The target is the thioredoxin domain of peroxiredoxin 1 from Brugia malayi.

Target sequence: LGPKNKAPDFSGTAVVNGDFKTISMKDYKGKWLILFFYPLDFTFVCPTEITAFSDRCAEFQKLNTELIACSCDSHFSHLAWIQTPRSEVGGLGDMKIPVLADFNKDIANAFGVLDHETGISYRGLFLIDPSGEIRHSLVNDLSVGRSVDEAFRTLKAFQF

Starting minibinder sequence: RRYLSLEELVELFAKAMAEYPDAGDRRRFDRQVGLFARNVLSEEGRRRGSALMREQKRRYGVQ

Co-folded model of the target and the binder:
């Protein structure tokens, strides 16, 4: 699923400020949205990238842009990971952006990032404009979640 | 906002498993709990968590 496509609708339970909250695509109408997928909670590699986006979410918000992290893990798994401080081995810590659960895999499947053999998502990032159209996407790029600066530059380029 | 204790997390996990109607989903979530235990918890935490989980699973009728 790539540029010029209407982004799939979604709705799901996210952890937002430590609480469970239903979020959906309609909540982001009129705003830019970066939706990014990661494969699996509790892995040592993923937290740095996820926390980097969260720590810098205010920079995106100044550009009318919200961020969502998503995986096919349960929202209970997300909560447990958030409840583990970053100072602990394998911890994620508090998050300033929603961590969306896609346990039934419908969202990952709709965005074309579901690995059907394993039931987890590939790494993917989708830039969605205020009308709900995908303007930029990266899938299976090992560097996608590592570069908040690249996502920020790309956002500004499309907003210009 | 305060962090949940291990006991509170384990009860939450067991209750969550009981709320999944599909056995495959429950087993998948249980594997995720296993990853939490292996990658996050200390050895003592794993021992305590395992004992607590077995008790909570019996209470909620979860396999």
């Amino acid at each position: 699923l790539g540029p010029k496509n209407k982004a799939p609708d979604f709705s799901g339970t996210a952890v937002v400020n430590g609480d469970f909250k239903t979020i959906s695509m309609k909540d982001y109408k009129g705003k830019w949205l970066i939706l990014f997928f990661y494969p699996l909670d509790f892995t040592f590699v993923c937290p740095t990238e996820i926390t980097a986006f969260s720590d810098r979410c205010a920079e995106f918000q100044k550009l009318n842009t919200e961020l969502i992290a998503c995986s096919c893990d349960s929202h209970f798994s997300h909560l447990a990971w958030i409840q583990t401080p970053r100072s602990e081995v394998g911890g994620l810590g508090d998050m300033k952006i929603p961590v969306l659960a896609d346990f039934n895999k419908d969202i990952a499947n709709a965005f074309g990032v579901l690995d059907h053999e394993t039931g987890i998502s590939y790494r993917g990032l989708f830039l969605i404009d205020p009308s709900g159209e995908i303007r930029h996407s990266l899938v299976n790029d090992l560097s996608v979640g590592r570069s908040v600066d690249e996502a920020f530059r790309t956002l500004k380029a499309f907003q210009f | 906002r305060r962090y949940l204790s291990l006991e509170e997390l384990v009860e939450l996990f067991a209750k969550a498993m009981a709320e999944y109607p599909d056995a495959g989903d429950r087993r998948r979530f249980d594997r995720q709990v296993g990853l939490f235990a292996r990658n996050v918890l200390s050895e003592e935490g794993r021992r305590r968590g395992s004992a607590l989980m077995r008790e909570q699973k019996r209470r909620y009728g979860v396999q």

Every structure and effect reported here comes from computational prediction of the interface, and none was measured.

Giving the starting binder L12R, in its first helix, was predicted to make it bind the target far worse. Leucine had rested against target F76, whereas arginine lay against target L79, and binder N39 lost its packing on target F42. A long, charged side chain was probably a poor match for this nonpolar surface.

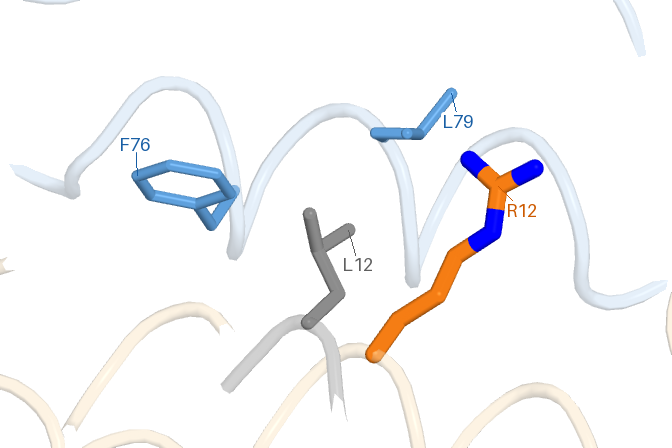
Binder mutation L12R near target F76 and L79, with the old side chain in gray, the new one in orange and target residues in blue. In every panel, a dashed line is a polar contact in that particular model; only those that persist from model to model count as bonds in the text.

The effect of combining R1Y and Y3D, in the binder's N-terminal loop, with L35I, in its second helix, was predicted to be much weaker binding. Y1 added packing on target F20 and L79 and hydrogen bonds to target G18 and Q83. D3 made a backbone hydrogen bond to target Q83 but gave up the tyrosine's packing on Q83 and P85. I35 left target L40 and only grazed D41 and F42. The lost packing may have outweighed the new bonds, though no single mutation could be blamed.

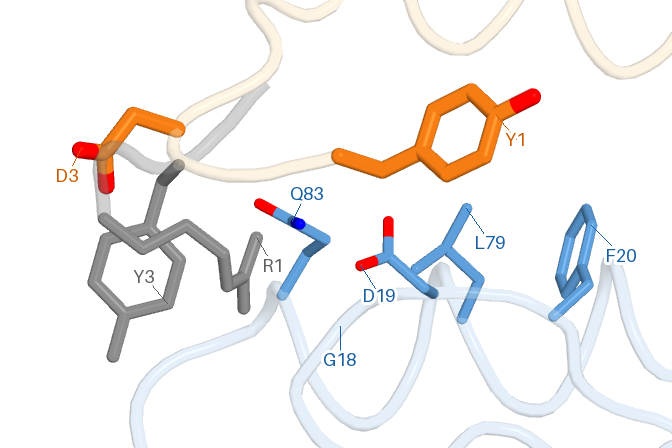
R1Y and Y3D near target G18, D19, F20, L79 and Q83, with the old binder laid onto the new pose.

With A16G, in the first helix, predicted binding was enhanced, and this variant became the current lead. Alanine had packed on target F76, which glycine hardly reached. Around it, however, binder L12 gained contact with target A80, E19 with target F76 and Y20 with target S74, although binder N39 lost its packing on target F42. Glycine usually destabilizes a helix, but removing the methyl group may have let this one settle closer around the target's ring.

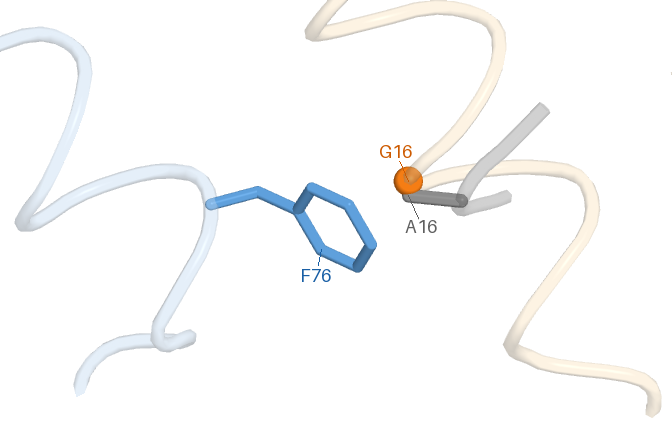
A16G beside target F76.

The variant carrying L12H, G16R and L35A was modelled as a far worse binder than the current lead. It could not be placed on the target with confidence, so its contacts were unknown. Binder L12 had covered target F76, L79 and A80, G16 had left room beside F76, and L35 had met target F42. Polar groups, added bulk near F76 and a shortened side chain at 35 could each have contributed.

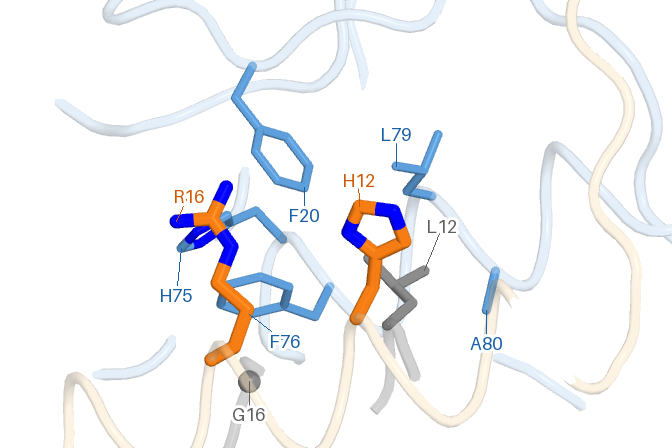
L12H and G16R near target F20, H75, F76, L79 and A80, with the variant laid onto the earlier design's pose.

Given F13L, in the first helix, the binder was expected to bind about as well as before, and the current lead stood. Leucine packed on target A80 as phenylalanine had, although binder Q32 lost a hydrogen bond to the backbone of target S74. This contact apparently did not require an aromatic ring.

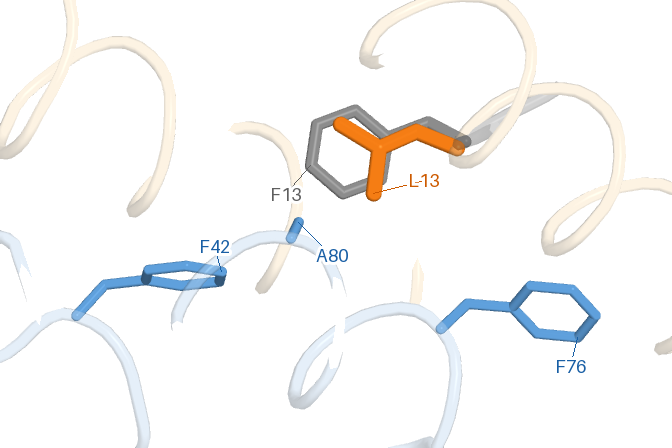
F13L near target F42, F76 and A80.

The predicted effect of L35E alone was weaker binding. Leucine had packed on target F42, and glutamate made only marginal contact with it. At target A80, binder F36 gained contact while binder L12 lost it. A carboxylate offers little to a phenyl ring, which suggested that position 35 was better kept hydrophobic.

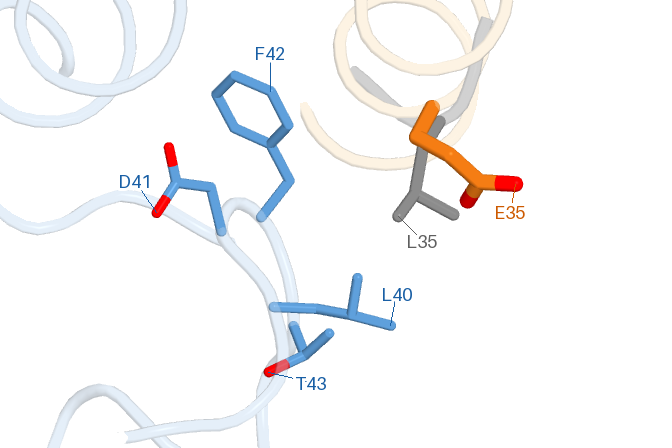
L35E near target L40, D41, F42 and T43.

With L12M, computed binding was diminished. Methionine kept the contacts with target F76 and L79 but missed A80, which binder F36 picked up. Since the side chain remained nonpolar, shape probably mattered too, with branched leucine fitting this patch better than a flexible, linear chain.

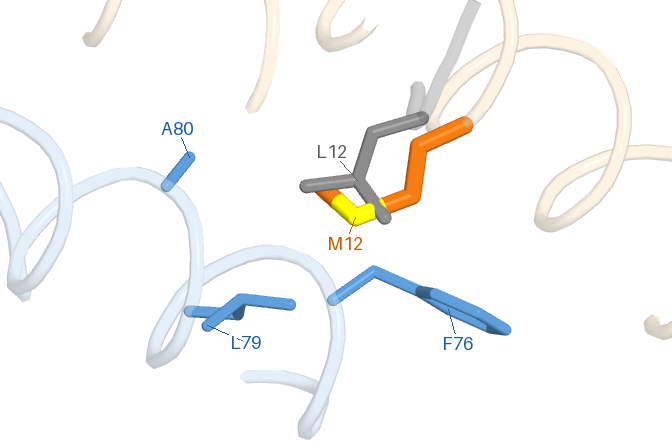
L12M near target F76, L79 and A80.

The Q32E variant, altered in the second helix, was predicted to be a better binder than the current lead, and replaced it. Glutamine had hydrogen-bonded to target D73, S77 and the backbone of S74. Glutamate kept only the last of these bonds but added one to the S74 side chain, and packed on D73, S74 and S77. A carboxylate is a strong acceptor for both hydroxyl and backbone amide groups, which may have outweighed the nearby negative charge of D73. Elsewhere, binder L12 exchanged target A80 for F20, binder F36 gained target A80, and binder Y20 lost its hydrogen bond to target S74.

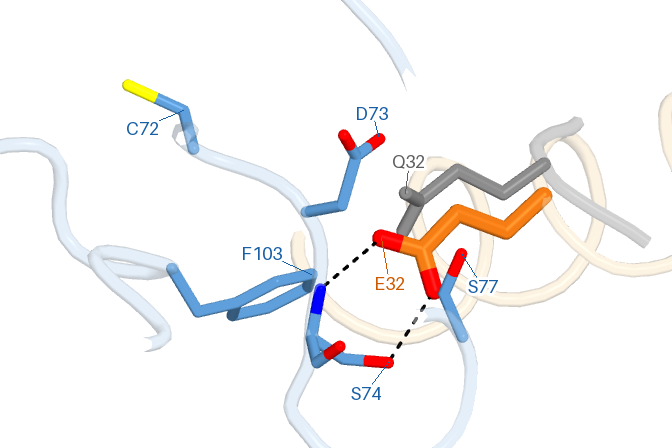
Q32E among target C72, D73, S74, S77 and F103.

Giving the binder F36L, one helical turn further on, was expected to make it bind far worse. Phenylalanine had spanned target F42 and A80, while leucine reached only F42. Binder E19, E32 and L35 also lost packing, despite new contacts from binder F13 and F29. The large ring seemed to seat the helix in a way that leucine could not.

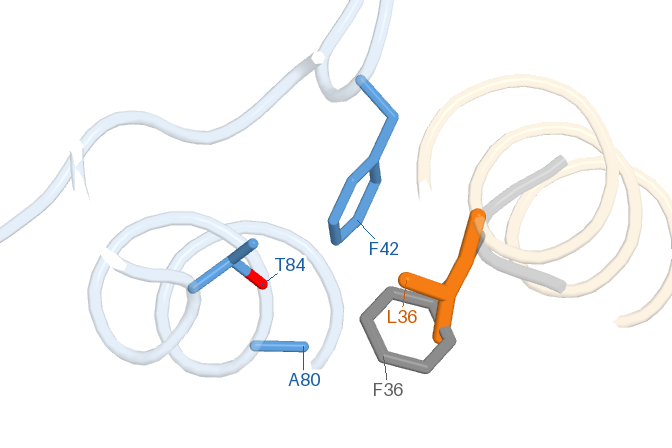
F36L near target F42, A80 and T84.

D25N, early in the second helix, left predicted binding neither stronger nor weaker, and was not kept. Both residues packed on target F103, so the negative charge appeared to add little there.

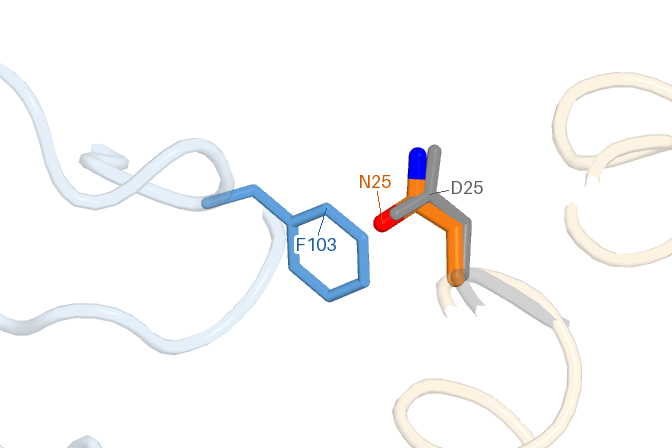
D25N beside target F103.

With F29A, also in the second helix, modelled binding was sharply diminished. The ring had lain against target S74 and F76, and alanine reached neither, merely brushing target F103. Binder L35 also came away from target F42, while binder L9 gained target Q83. Removing the ring probably left a gap beside F76 that nothing else filled.

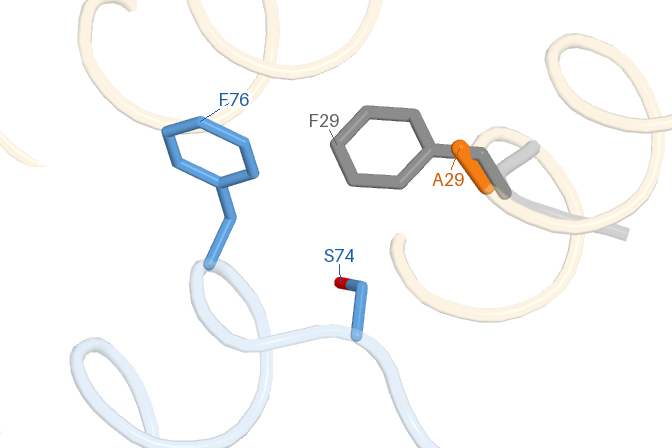
F29A near target S74 and F76.

The variant combining R1K, E32L and L35E was computed to be a much worse binder than the current lead. K1 made no lasting contact, where arginine had hydrogen-bonded to the backbone of target N17. L32 packed on target D73 and F103 but could not form the glutamate's bonds to target S74, although binder Y20 regained one. E35 surrendered leucine's packing on target L40 and nearly all of that on F42. L35E had already been unfavorable alone, and the lost serine bonds plausibly added to the cost.

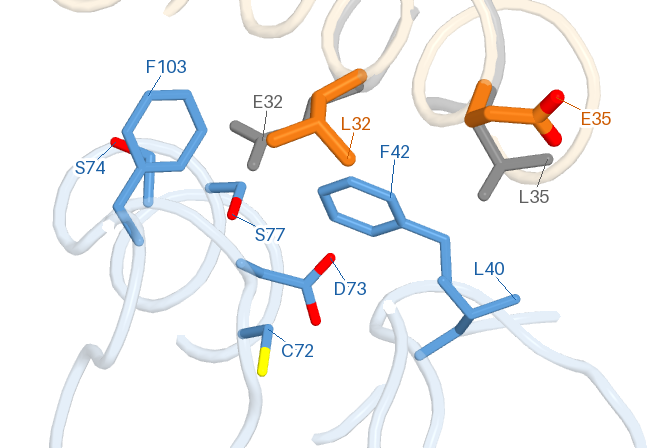
E32L and L35E near target L40, F42, C72, D73, S74, S77 and F103.

Given V40Q, late in the second helix, the binder was predicted to bind far worse. Valine had packed on target T84 and G90. Glutamine kept T84, traded G90 for target F42 and hydrogen-bonded to the backbone of target V89. The new bond may not have repaid the cost of stripping water from an amide at this partly nonpolar site.

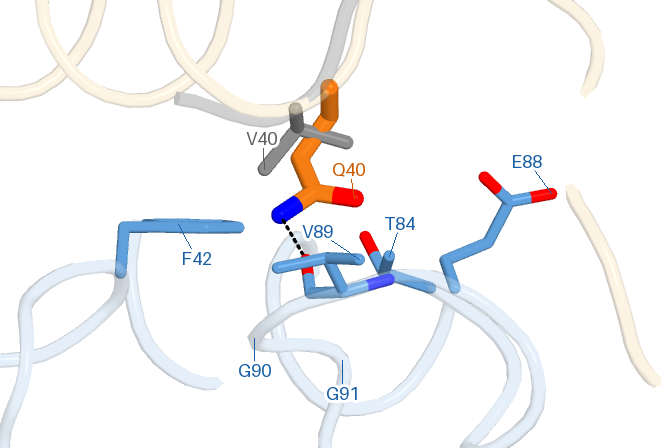
V40Q near target F42, T84, E88, V89, G90 and G91.

The expected effect of F36I was much weaker binding. Isoleucine lost both target F42 and A80 and touched S77 instead. The binder's N-terminal region also rearranged: L4 lost its hydrogen bond and packing with target Q83, L9 left target A80, and Y3 gained contacts with target T84 and E88. Together with F36L, this suggested that hydrophobicity alone was insufficient at 36 without the ring's reach.

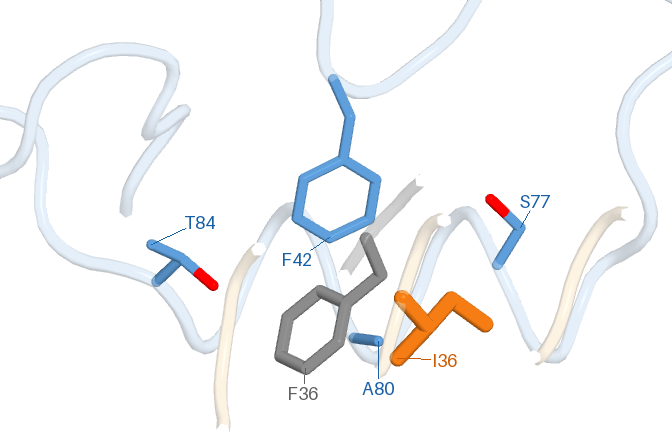
F36I near target F42, S77, A80 and T84.

With Y3F, in the N-terminal loop, predicted binding was essentially preserved, and the current lead retained its tyrosine. Phenylalanine packed on target Q83 and P85 in the same way, implying that the ring made the contact and the hydroxyl was dispensable.

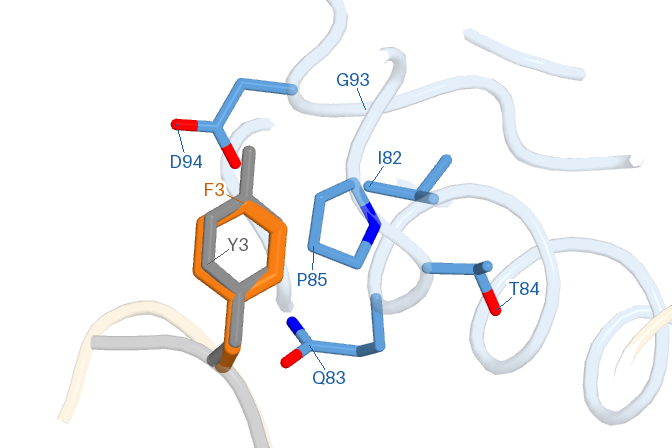
Y3F near target I82, Q83, T84, P85, G93 and D94.

The variant with L4M, E19Q and V40I was modelled as a better binder than the current lead, and all three mutations were carried forward. M4, in the N-terminal loop, kept the backbone hydrogen bond and packing with target Q83. Q19, in the first helix, still lay on target F76, now without a charge. I40 retained target T84 and G90 and extended to F42, adding contact while staying nonpolar. This variant could not show how the gain was shared among them.

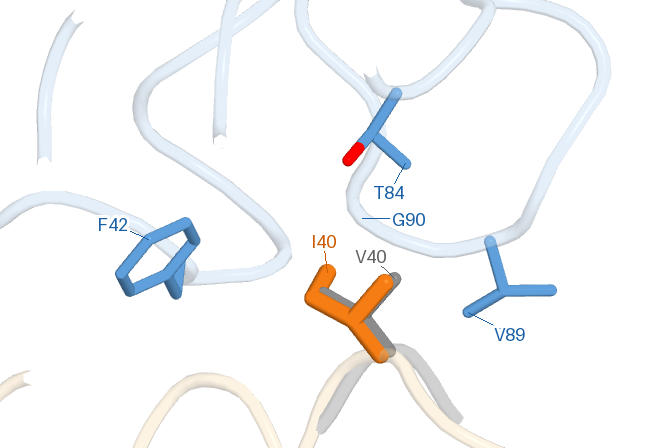
V40I near target F42, T84, V89 and G90.

Giving the binder M4L, which restored the original leucine, was expected to make it bind far worse. Both residues packed on target Q83 and bonded to it through their backbone, and the only other difference was added packing of binder L9 on Q83. The contacts did not explain the drop, but the reversal indicated that methionine mattered alongside binder Q19 and I40.

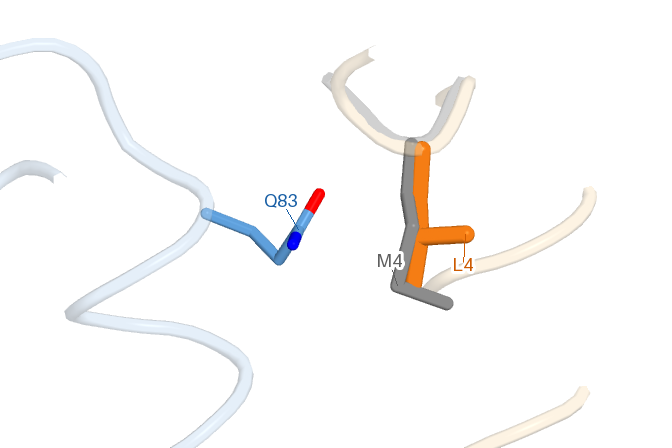
M4L beside target Q83.

D25Q left computed binding about where it was, and was not adopted. Glutamine packed on target F103 as aspartate and asparagine had, so this position seemed to tolerate modest changes in length as well as loss of charge.

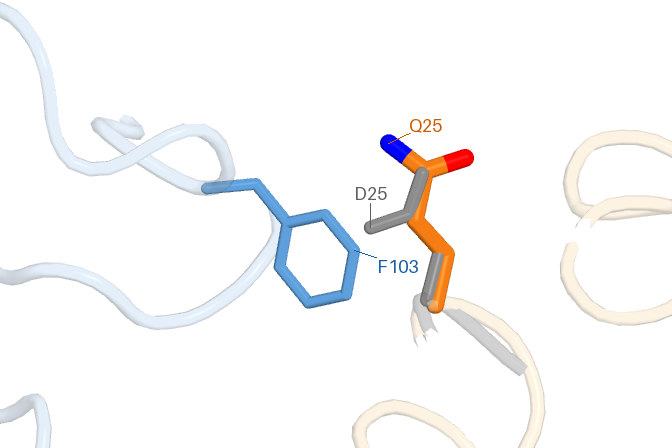
D25Q beside target F103.

With F13Y, predicted binding was greatly diminished. Phenylalanine had packed on target A80, but the tyrosine variant yielded no reliable binding arrangement from which to read contacts. Since leucine had been tolerated here, the hydroxyl was perhaps too bulky or too polar for the space.

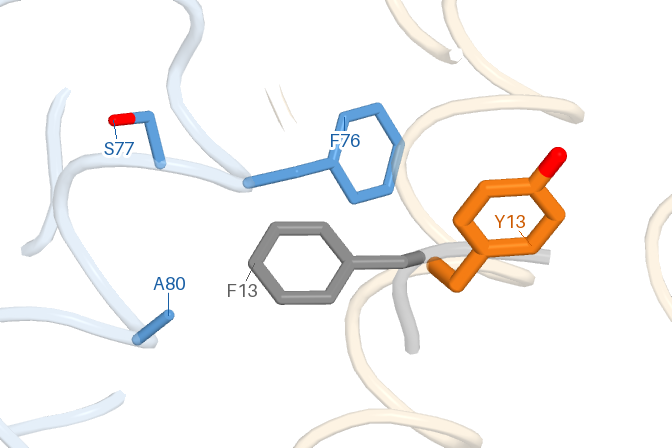
F13Y near target F76, S77 and A80, with the variant laid onto the earlier design's pose.

The best design overall carried L4M, A16G, E19Q, Q32E and V40I. It was predicted to bind far better than the starting binder, and its interface was modelled with confidence.

Final sequence: RRYMSLEELVELFAKGMAQYPDAGDRRRFDREVGLFARNILSEEGRRRGSALMREQKRRYGVQ

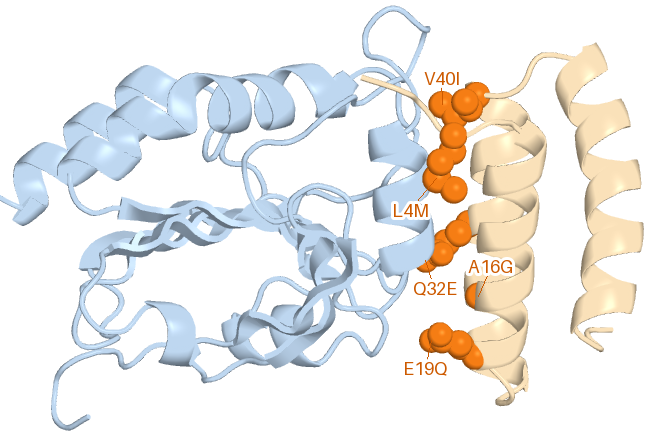
The whole final complex, with the target in pale blue, the binder in pale orange and the side chains that differ from the start as orange spheres.

Overall, the predictions favored a closely fitted, nonpolar face against target F42, F76, L79 and A80. Its mainstays were binder F29, over target S74 and F76, and binder F36, bridging target F42 and A80. They also favored leucine at binder positions 12 and 35, glycine at 16 beside target F76, and phenylalanine or leucine at 13. Position 40 suited a branched hydrophobic residue, with isoleucine reaching target F42, T84 and G90.

The preferred polar contact was binder E32 accepting hydrogen bonds from target S74, even with target D73 close by. Binder R28 and N39 also bonded to the target backbone, but were never varied. In the N-terminal loop, the predictions favored methionine at 4 against target Q83 and accepted either aromatic ring at 3 against Q83 and P85. Position 25 took aspartate, asparagine or glutamine about equally well.

The predictions argued against shrinking the rings at binder 29 and 36, or putting charged or polar groups at 12, 13, 35 and 40. Even conservative swaps were costly at 4, 12 and 13, and a new hydrogen bond was no assurance of stronger predicted binding.